# Shaping a minibinder for the UPF0122 protein DEA47_01405

The target is the UPF0122 protein DEA47_01405 from Clostridia, or possibly one domain of it: MLVLEKTDRINILFDIYGCLLTERQRELIMMYYFEDLSLAEIAEELGISRQAVFFGLKRSEELLEKYESSLGLLKKLNNYEEQINRVIDLLKDYRATGEEDKLNSAIVSLEKISNYWQFIN

The starting binder has 65 residues in three helices: SIEELLELLFDFEQLFFEVREALAEIAREEGEDVFSSPGEIEEASRAFLANFREFLRRRERRRRQ

Modelled complex:
């Protein structure tokens, strides 16, 4: 896994679930992931040990992942966006080729999307 | 618009109940006292949904730009 992918994931999870963190937890995430401060710089700014910063960050990351494990909103969002893009591609194919099965597949995909969220998923 | 589609795909009434239950469960598991009462959990759940709606709007705007 690339380091950039991990940072991107935490940034997105924070955008979704950050309001559920404590003020201190949000501060730590903002300083480390958005302001690019080192653990030492954060420790100096907040007047706490580098060890406290490290464990506070780990706890904050774990909470973000725990909310996602429980609610799955990022997973659902990615799935919906992928399905929407697939429908767009099918319709572009239909426009280009006239193949009726592409239109029918797009309709089936849209019907699945519509029914899916009605059942909690 | 995509925003409207996403709002339809995320059943916000059902999501409210799911969020409230998840917050209650996480509060029971401890580690940190994030919420101390049912009233705080209710309010946090409503605030979270408002935040999530705004997150979807921001995401759609970025995709268009």
């Amino acid at each position: 896994m690339l380091v950039l992918e991990k940072t991107d994931r935490i940034n997105i999870l924070f955008d979704i679930y950050g309001c559920l963190l404590t003020e201190r937890q949000r501060e730590l995430i903002m300083m480390y992931y958005f302001e690019d401060l080192s653990l030492a710089e954060i420790a100096e700014e907040l007047g706490i040990s580098r060890q406290a910063v490290f464990f506070g960050l780990k706890r904050s990351e774990e909470l973000l992942e725990k909310y996602e494990s429980s609610l799955g909103l990022l997973k659902k969002l990615n799935n919906y966006e992928e399905q929407i893009n697939r429908v767009i591609d099918l319709l572009k194919d239909y426009r280009a080729t006239g193949e009726e099965d592409k239109l029918n597949s797009a309709i089936v995909s849209l019907e699945k999307i519509s029914n899916y969220w009605q059942f909690i998923n | 618009s995509i925003e409207e589609l996403l709002e339809l795909l995320f059943d916000f009434e059902q999501l409210f109940f799911e969020v409230r239950e998840a917050l209650a469960e996480i509060a029971r598991e401890e580690g940190e006292d994030v919420f101390s009462s049912p009233g705080e959990i209710e309010e946090a759940s409503r605030a979270f949904l408002a935040n999530f709606r705004e997150f979807l709007r921001r995401r759609e705007r970025r995709r268009r730009q």

The site is mostly helical. Binder helix 1 lies near target Tyr80, Ile84 and Trp117, helix 2 runs past target Lys66, Tyr67 and Leu71, and helix 3 covers target Ile16, Leu20, Leu73 and Leu77.

All structures and binding effects here are predictions from evaluating modelled interfaces, not measurements. Each mutant is built from, and compared with, the current lead, initially the starting binder. Changes are always in the binder, and the residues they touch are the target's.

## 1. Positions 10, 11, 31 and 32

Phe10 to Trp replaces a loop ring resting against target Leu73, Lys76, Leu77 and Tyr80. Asp11, beside target Trp117, goes to Tyr, while Gly31 to Ser and Glu32 to Gln alter residues without stable contacts.

The mutant is a poorer predicted binder. Tyr11 reaches target Ile120 and Asn121, but Trp10 finds no lasting partner and helix 1 loses contacts. The larger ring may not fit.

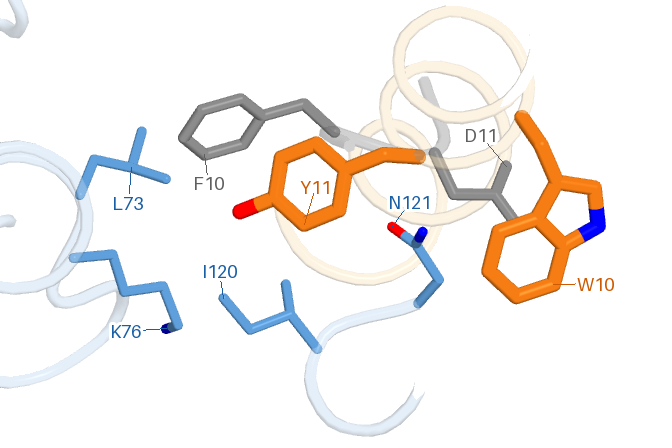
Phe10 to Trp and Asp11 to Tyr near target Leu73, Lys76, Ile120 and Asn121, with the old binder overlaid on the new pose (old side chains gray, new orange, target residues blue). The close-ups each come from a single predicted structure, whose polar contacts are dashed; the text follows the consensus of the predictions, so the two can differ.

## 2. Positions 10, 11, 18 and 26

Phe10 to Tyr and Asp11 to Gln revisit that loop. Glu18 to Asp shortens a salt-bridge partner of target Lys76, and Ile26 to Val trims a residue against target Lys66 and Tyr67.

The calculation strongly disfavors this mutant. Val26 keeps its partners and Gln11 hydrogen-bonds to the backbone of target Trp117. However, Tyr10 disengages, the salt bridge disappears and helix 1 loosens, which together probably explain the result.

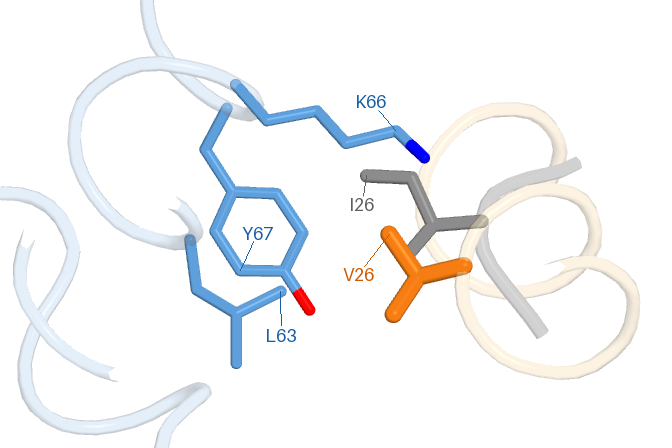
Ile26 to Val, with target Leu63, Lys66 and Tyr67.

## 3. Positions 2, 10, 56 and 59

Phe10 to Ile removes the ring, and Ile2 to Ala shortens a residue grazing target Ile84. Leu56 to Lys and Arg59 to Gln replace neighbors of target Leu77; binder Arg59 also pairs with target Glu81.

The predicted loss is large, and the model cannot place the binder reliably. Disturbing several residues around target Leu77 may be too much, but no single cause can be identified.

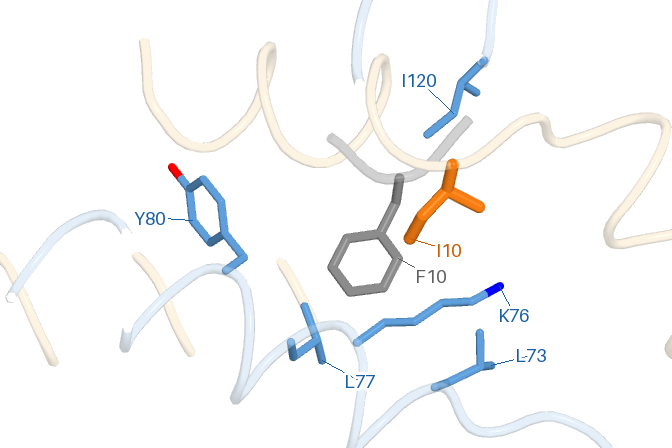
Phe10 to Ile, with target Leu73, Lys76, Leu77 and Tyr80.

## 4. Positions 15, 18, 29 and 59

Leu15 to Gln makes a neighbor of target Leu73 polar. Glu18 to Ile, Glu29 to Tyr and Arg59 to Asn replace salt-bridge partners of target Lys76, Lys66 and Glu81, respectively.

By the model, this mutant is far less likely to bind. Gln15 and Asn59 lose touch with the target, while Ile18 and Tyr29 only skim it. Binder Arg63 picks up target Glu81, apparently too little compensation for the lost packing and charge pairs.

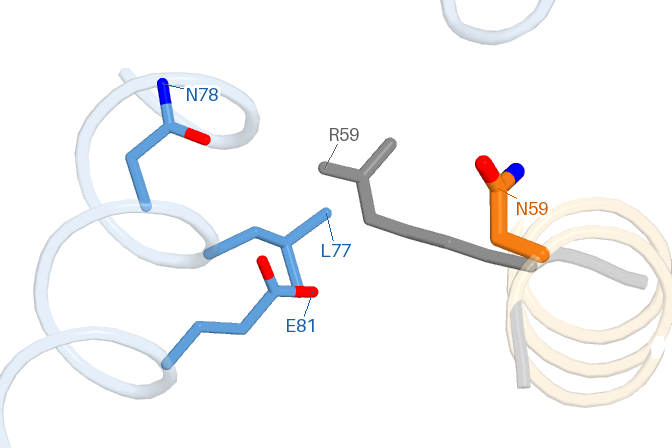
Binder Arg59 to Asn, with target Leu77, Asn78 and Glu81.

## 5. Positions 35, 52, 55 and 59

Phe52 to Asp replaces a ring against target Ile16 and Leu73, and Phe55 to Val one against target Asp15, Ile16 and Leu77. Arg59 to Met removes the charge facing target Glu81. Phe35, grazing target Leu20 and Tyr67, goes to Ile.

The result is far inferior by the score, and the pose shifts. Ile35 meets target Leu20 and Met59 meets target Ile16 and Leu77, but Val55 loses Leu77 and Asp52 disengages. A carboxylate, costly to strip of water, probably suits this oily patch poorly.

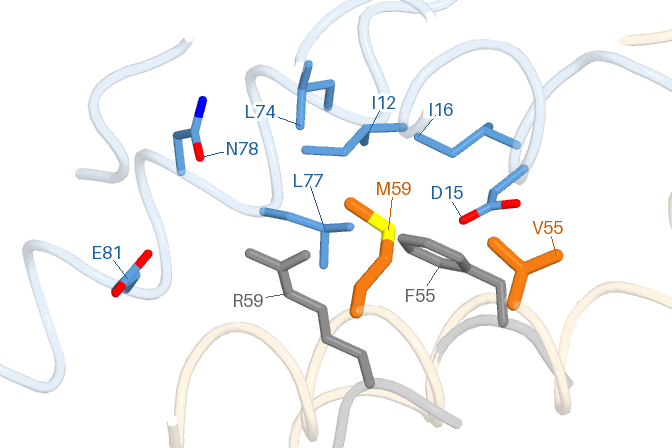
Binder Arg59 to Met and Phe55 to Val, with target Asp15, Ile16, Leu77 and Glu81.

## 6. Positions 5, 10, 15 and 30

Leu5 to Ala and Leu15 to Val shrink residues touching target Ile84 and Leu73, respectively. Phe10 to Gln makes the loop position polar. Glu30, which has a backbone hydrogen bond with target Arg59, goes to Lys.

This is a much poorer predicted binder, with no trustworthy pose. Lost hydrophobic surface and a positive charge near the target's arginine are both plausible causes.

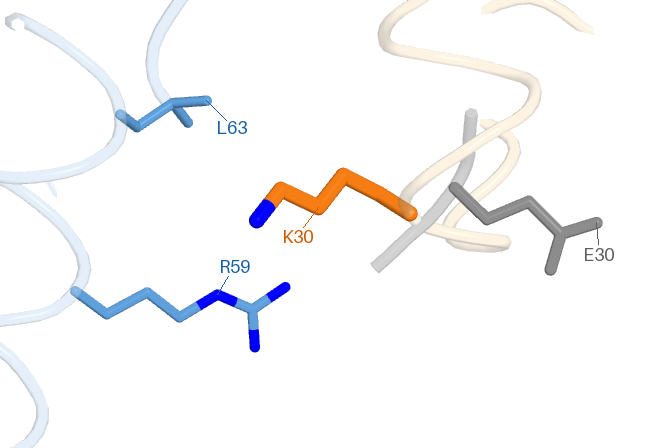
Glu30 to Lys, with target Arg59 and Leu63.

## 7. Positions 8, 22, 26 and 30

Ala22 to Leu enlarges a residue against target Leu71. Leu8 to Ser and Glu30 to Tyr replace residues making backbone hydrogen bonds with target Trp117 and Arg59, respectively. Ile26 to Val returns, facing target Lys66 and Tyr67.

The calculation favors this mutant, and it becomes the current lead. Leu22 spans target Tyr67, Ser70 and Leu71, and Tyr30 lies along target Arg59, Leu63 and Lys66. Val26 keeps Lys66, while Ser8 makes a backbone hydrogen bond with target Asn121. Fuller packing along helix 2 is a likely reason, though no change is isolated.

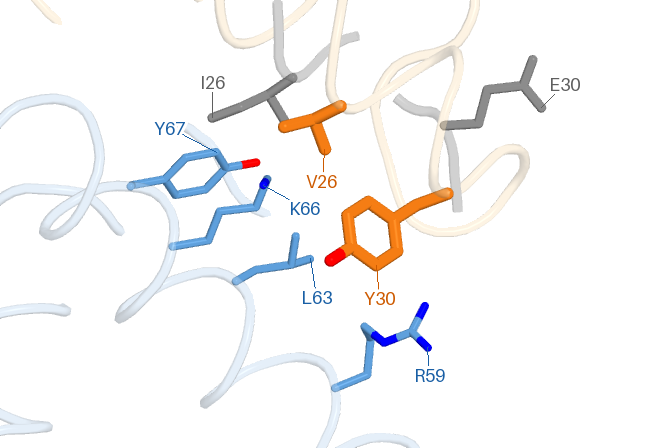
Glu30 to Tyr and Ile26 to Val, with target Arg59, Leu63, Lys66 and Tyr67.

## 8. Positions 18, 44, 55 and 59

Phe55 to Ser removes the ring against target Asp15, Ile16 and Leu77, and Arg59 to Glu reverses the charge facing target Glu81. Glu18 to Gln and Ala44 to Ser alter residues that only brush target Leu71 and Leu20, respectively.

A predicted loss follows. Ser55 and Glu59 both disengage, and binder Asn51 loses its hydrogen bonds to the target backbone. Helix 3 probably suffers from both reduced packing and charge repulsion.

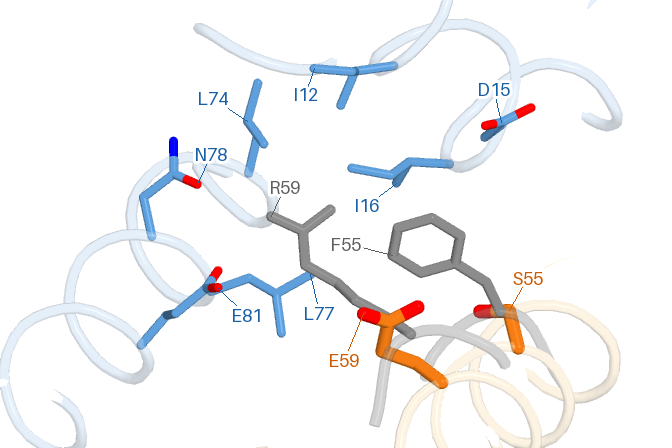
Binder Arg59 to Glu and Phe55 to Ser, with target Asp15, Ile16, Leu77 and Glu81.

## 9. Positions 3, 37, 53 and 56

Leu56 to Ile reshapes a side chain against target Leu77. Glu3 to Ala, Ser37 to Thr and Arg53 to Lys involve residues with no lasting target contact.

The mutant is superior by the score and takes over as the current lead. Ile56 keeps the same partner, and the other three remain off the interface. Elsewhere, binder Leu5 gains target Ile84 and binder Leu6 gains target Leu77 and Glu81. Helix 1 may sit better, but the contacts do not reveal why.

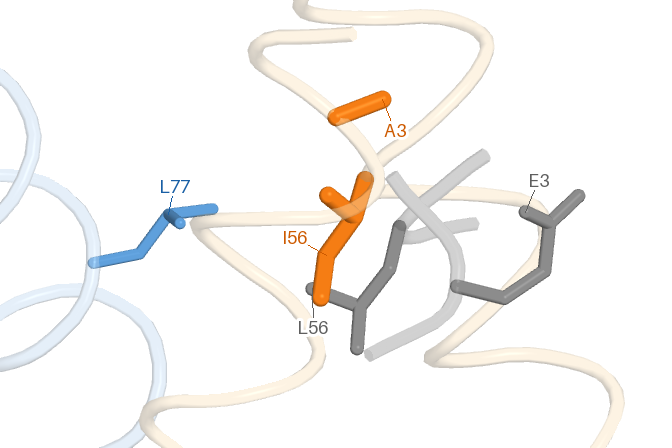
Leu56 to Ile and Glu3 to Ala, with target Leu77.

## 10. Positions 10, 30, 51 and 63

Phe10 to Tyr adds a hydroxyl at the loop site, and Tyr30 to Trp enlarges the ring against target Arg59 and Lys66. Asn51, hydrogen-bonded to the backbone of target Asp15 and Ile16, goes to His. Arg63 to Leu replaces a salt-bridge partner of target Glu81.

Predicted binding falls sharply. His51 preserves the hydrogen bonds, Trp30 reaches target Glu62 and Leu63, and Tyr10 bonds to the backbone of target Leu73. Yet Tyr10 loses target Leu77 and Tyr80, helix 1 loosens and the salt bridge goes. These losses seem to outweigh the additions.

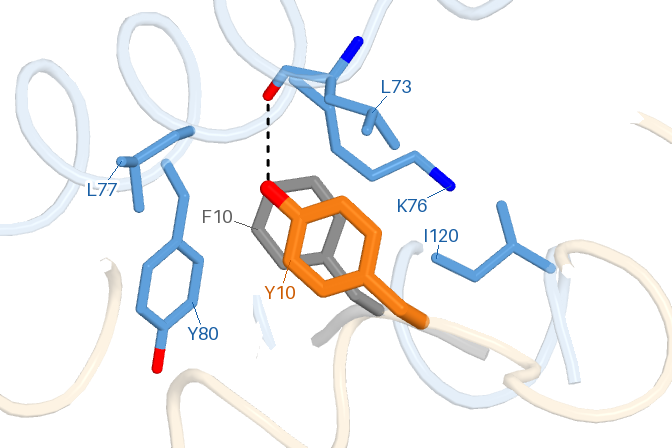
Phe10 to Tyr, with target Leu73, Lys76, Leu77 and Tyr80.

## 11. Positions 8, 30, 35 and 59

Ser8, now hydrogen-bonded to target Trp117, goes to Tyr, and Phe35, against target Leu20, goes to Met. Tyr30 to Trp recurs beside target Arg59 and Lys66. Binder Arg59 to Asn shortens a partner of target Asn78 and Glu81.

The model rates this mutant less likely to bind. Met35 keeps its partner, and Trp30 trades target Lys66 for Glu62 and Leu63. Tyr8 only grazes the target and Asn59 disengages, so lost polar interactions may be responsible.

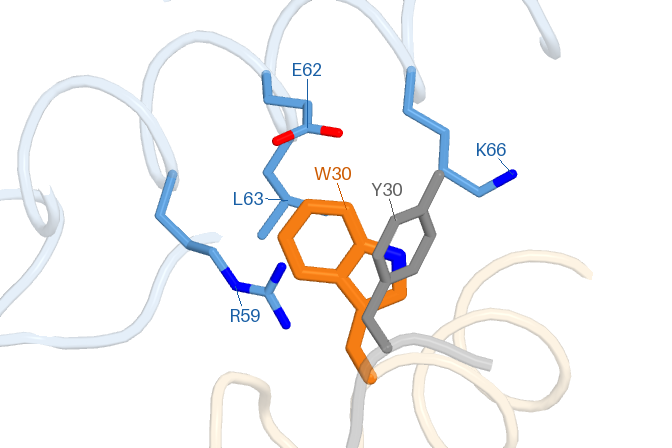
Tyr30 to Trp, with target Arg59, Glu62, Leu63 and Lys66.

## 12. Positions 5, 17, 30 and 34

Tyr30 to Glu restores the starting residue near target Arg59 and Lys66. Leu5 to Ile and Val34 to Ala alter neighbors of target Ile84 and Thr22, respectively. Phe17 to Glu lies off the interface.

Predicted binding is about level, so the current lead stays. Ile5 and Ala34 touch only lightly, but Glu30 forms a salt bridge with target Arg59, which may offset the thinner packing.

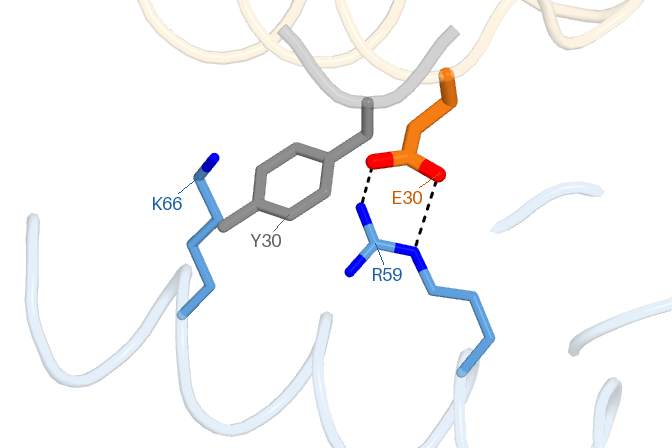
Tyr30 to Glu, with target Arg59 and Lys66.

## 13. Positions 6, 9, 30 and 35

Leu6 to Phe enlarges a residue among target Leu77, Tyr80, Glu81 and Ile84. Leu9 to Arg puts a charge against target Tyr80 and Trp117. Tyr30 to His and Phe35 to His replace neighbors of target Arg59 and Leu20, respectively.

The calculation disfavors the combination. Arg9 hydrogen-bonds to the backbone of target Ser114, and both histidines also gain hydrogen bonds. However, Phe6 and Arg9 leave target Tyr80, and binder Phe10 loses target Lys76 and Leu77. The polar gains apparently cannot replace that packing.

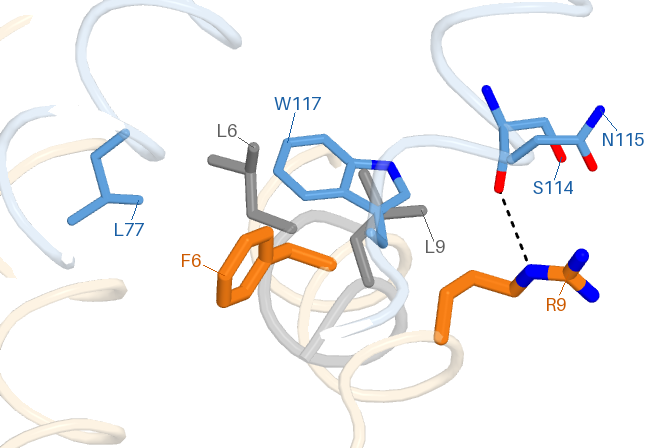
Leu9 to Arg and Leu6 to Phe near target Leu77, Ser114 and Trp117, with the old binder overlaid on the new pose.

## 14. Positions 22, 30, 46 and 56

Three changes restore starting residues: Leu22 to Ala against target Tyr67, Ser70 and Leu71, Tyr30 to Glu by target Arg59, and Ile56 to Leu by target Leu77. Arg46 to Glu lies off the interface.

A large predicted loss results. Glu30 pairs with target Arg59 and Leu56 keeps its partner, but Ala22 retains only target Tyr67, and binder Leu6 loses contacts. Since Glu30 is tolerated in mutant 12, suspicion falls on the other changes, especially the smaller residue 22.

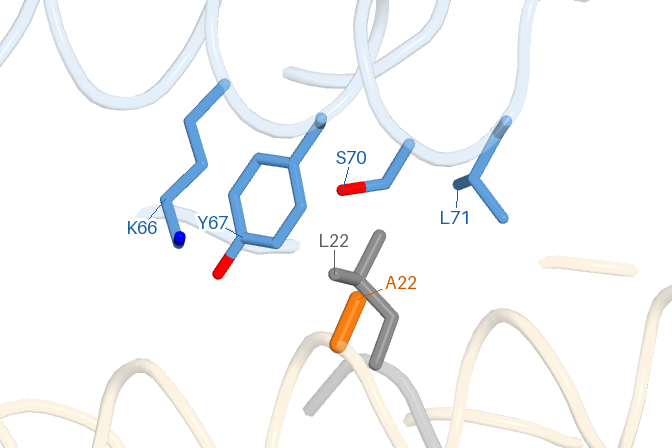
Leu22 to Ala, with target Tyr67, Ser70 and Leu71.

## 15. Positions 22, 29, 48 and 63

Phe48 to Gln replaces a ring among target Ile16, Tyr17, Cys19, Leu20 and Leu73. Leu22 to Ala recurs by target Tyr67, Ser70 and Leu71. Glu29 to Val alters a residue grazing target Lys66, and Arg63 to Thr a partner of target Glu81.

This mutant is inferior by the score. Gln48 hydrogen-bonds to the backbone of target Ile16 but loses Leu73, Ala22 loses target Ser70, and Val29 and Thr63 disengage. Reduced packing and the missing salt bridge could both contribute.

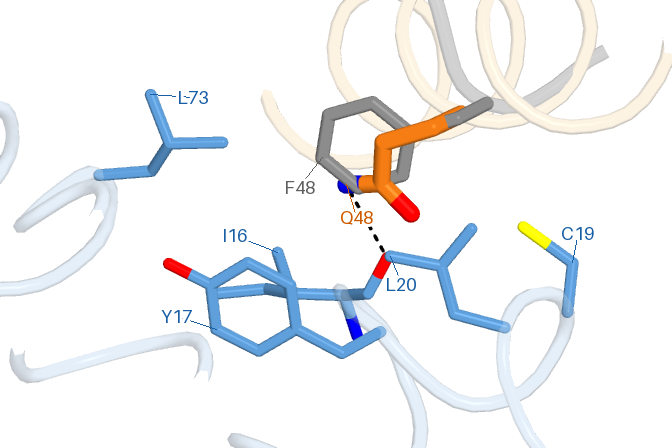
Phe48 to Gln, with target Ile16, Tyr17, Cys19, Leu20 and Leu73.

## 16. Positions 9, 48, 58 and 62

Phe48 to Met puts a flexible hydrophobe in the same pocket, and Leu9 to Phe adds a ring against target Tyr80 and Trp117. Arg58, grazing target Asp15, goes to Tyr, and Arg62, off the interface, to Asn.

The calculation shows essentially no difference, and the current lead stays. Met48 keeps all the old ring's partners, while Phe9 adds target Ile113, Tyr116 and Ile120. Binder Asn51 loses its contacts, perhaps cancelling that extra packing.

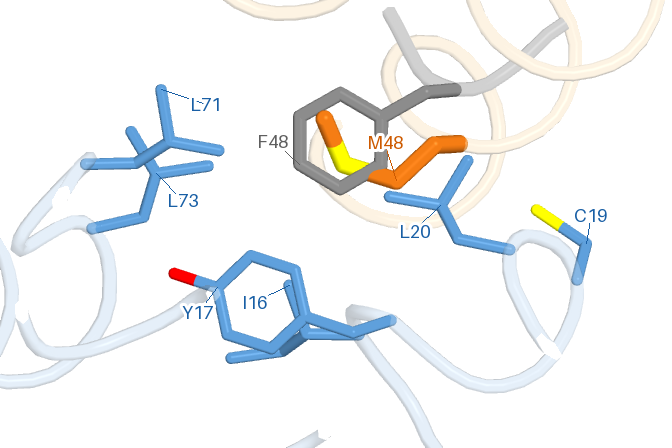
Phe48 to Met, with target Ile16, Tyr17, Cys19, Leu20 and Leu73.

## 17. Positions 6, 8, 22 and 62

Leu6 to Arg introduces a charge among target Leu77, Tyr80, Glu81 and Ile84. Ser8 to Ile replaces the hydrogen-bond partner of target Trp117. Leu22 to Met faces target Tyr67, Ser70 and Leu71, and Arg62 to Lys lies off the interface.

The result is a poorer predicted binder. Met22 keeps its partners. Arg6 pairs with target Glu81 but abandons Leu77 and Ile84, and Ile8 touches target Trp117 without a hydrogen bond. A less well seated helix 1 is the likely cost.

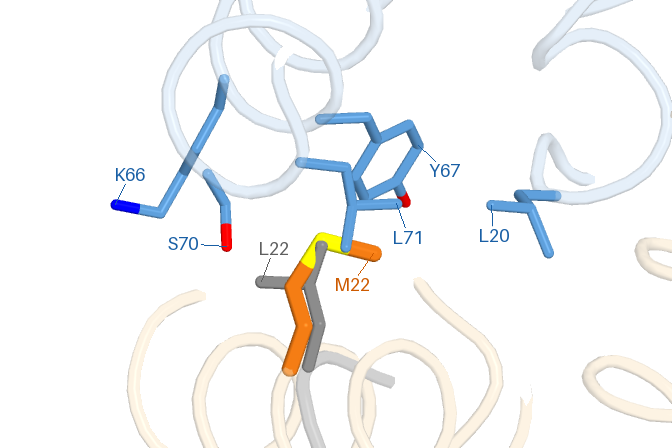
Leu22 to Met, with target Tyr67, Ser70 and Leu71.

## 18. Positions 30, 32, 33 and 63

Tyr30 to Trp recurs by target Arg59 and Lys66. Glu32 to Ile and Arg63 to Leu replace salt-bridge partners of target Arg59 and Glu81, respectively. Asp33 to Glu lengthens a residue brushing target Thr22.

By the model, binding becomes less likely. Trp30 moves onto target Glu62 and Leu63, and the other three make no lasting contact. The lost charge pairs are a plausible explanation.

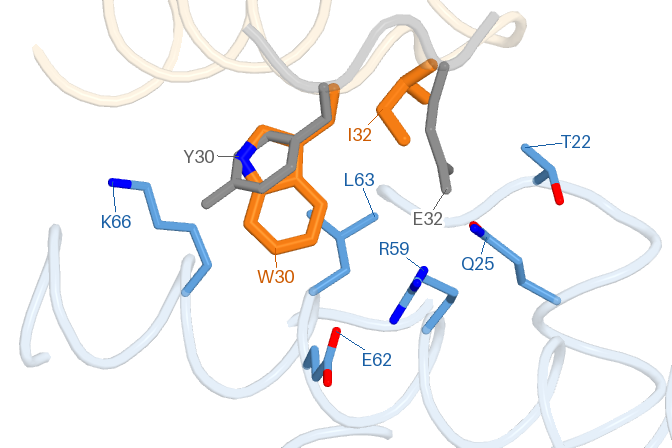
Tyr30 to Trp and Glu32 to Ile, with target Arg59, Glu62, Leu63 and Lys66.

## The final design

The best design is mutant 9, which also carries the changes of mutant 7: SIAELLESLFDFEQLFFEVRELLAEVAREYGEDVFSTPGEIEEASRAFLANFKEFIRRRERRRRQ

It is a far better predicted binder than the start, and its interface is modelled with confidence.

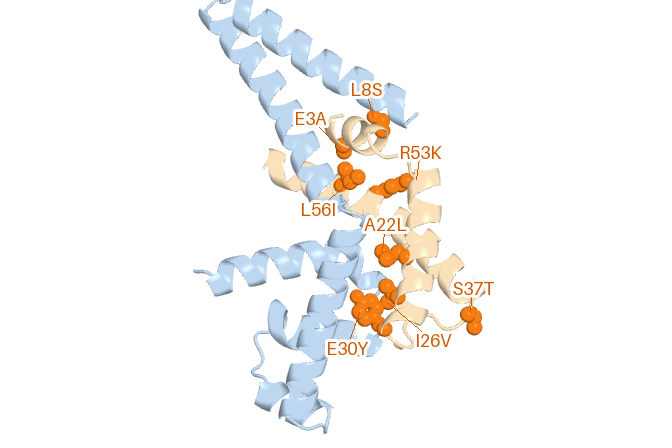
The final complex, with the target pale blue, the binder pale orange and side chains that differ from the start as orange spheres.

## What this target wants

Because changes come in groups, these preferences are inferences. The predictions favor a hydrophobic center, with binder Phe48, Phe52, Phe55 and Ile56 covering target Ile16, Leu20, Leu73 and Leu77. Met appears tolerable at binder position 48. Binder Phe10 seems best kept, since every mutant replacing it fares worse, even with another aromatic.

On the flanks, they favor Leu at binder position 6 and Leu or Phe at 9, near target Tyr80, with a small hydrogen-bonding Ser8 by target Trp117. Binder position 22 suits Leu against target Tyr67 and Leu71. Position 30 accepts Tyr for packing or Glu for pairing with target Arg59.

At the edges, they favor complementary charges: binder Arg59 and Arg63 by target Glu81, and binder Glu32 by target Arg59. They disfavor mutants that remove these pairs, put Trp at binder position 30, shrink position 22, or place polar side chains at positions 6, 9, 48, 52 or 55, even when a new hydrogen bond or salt bridge forms.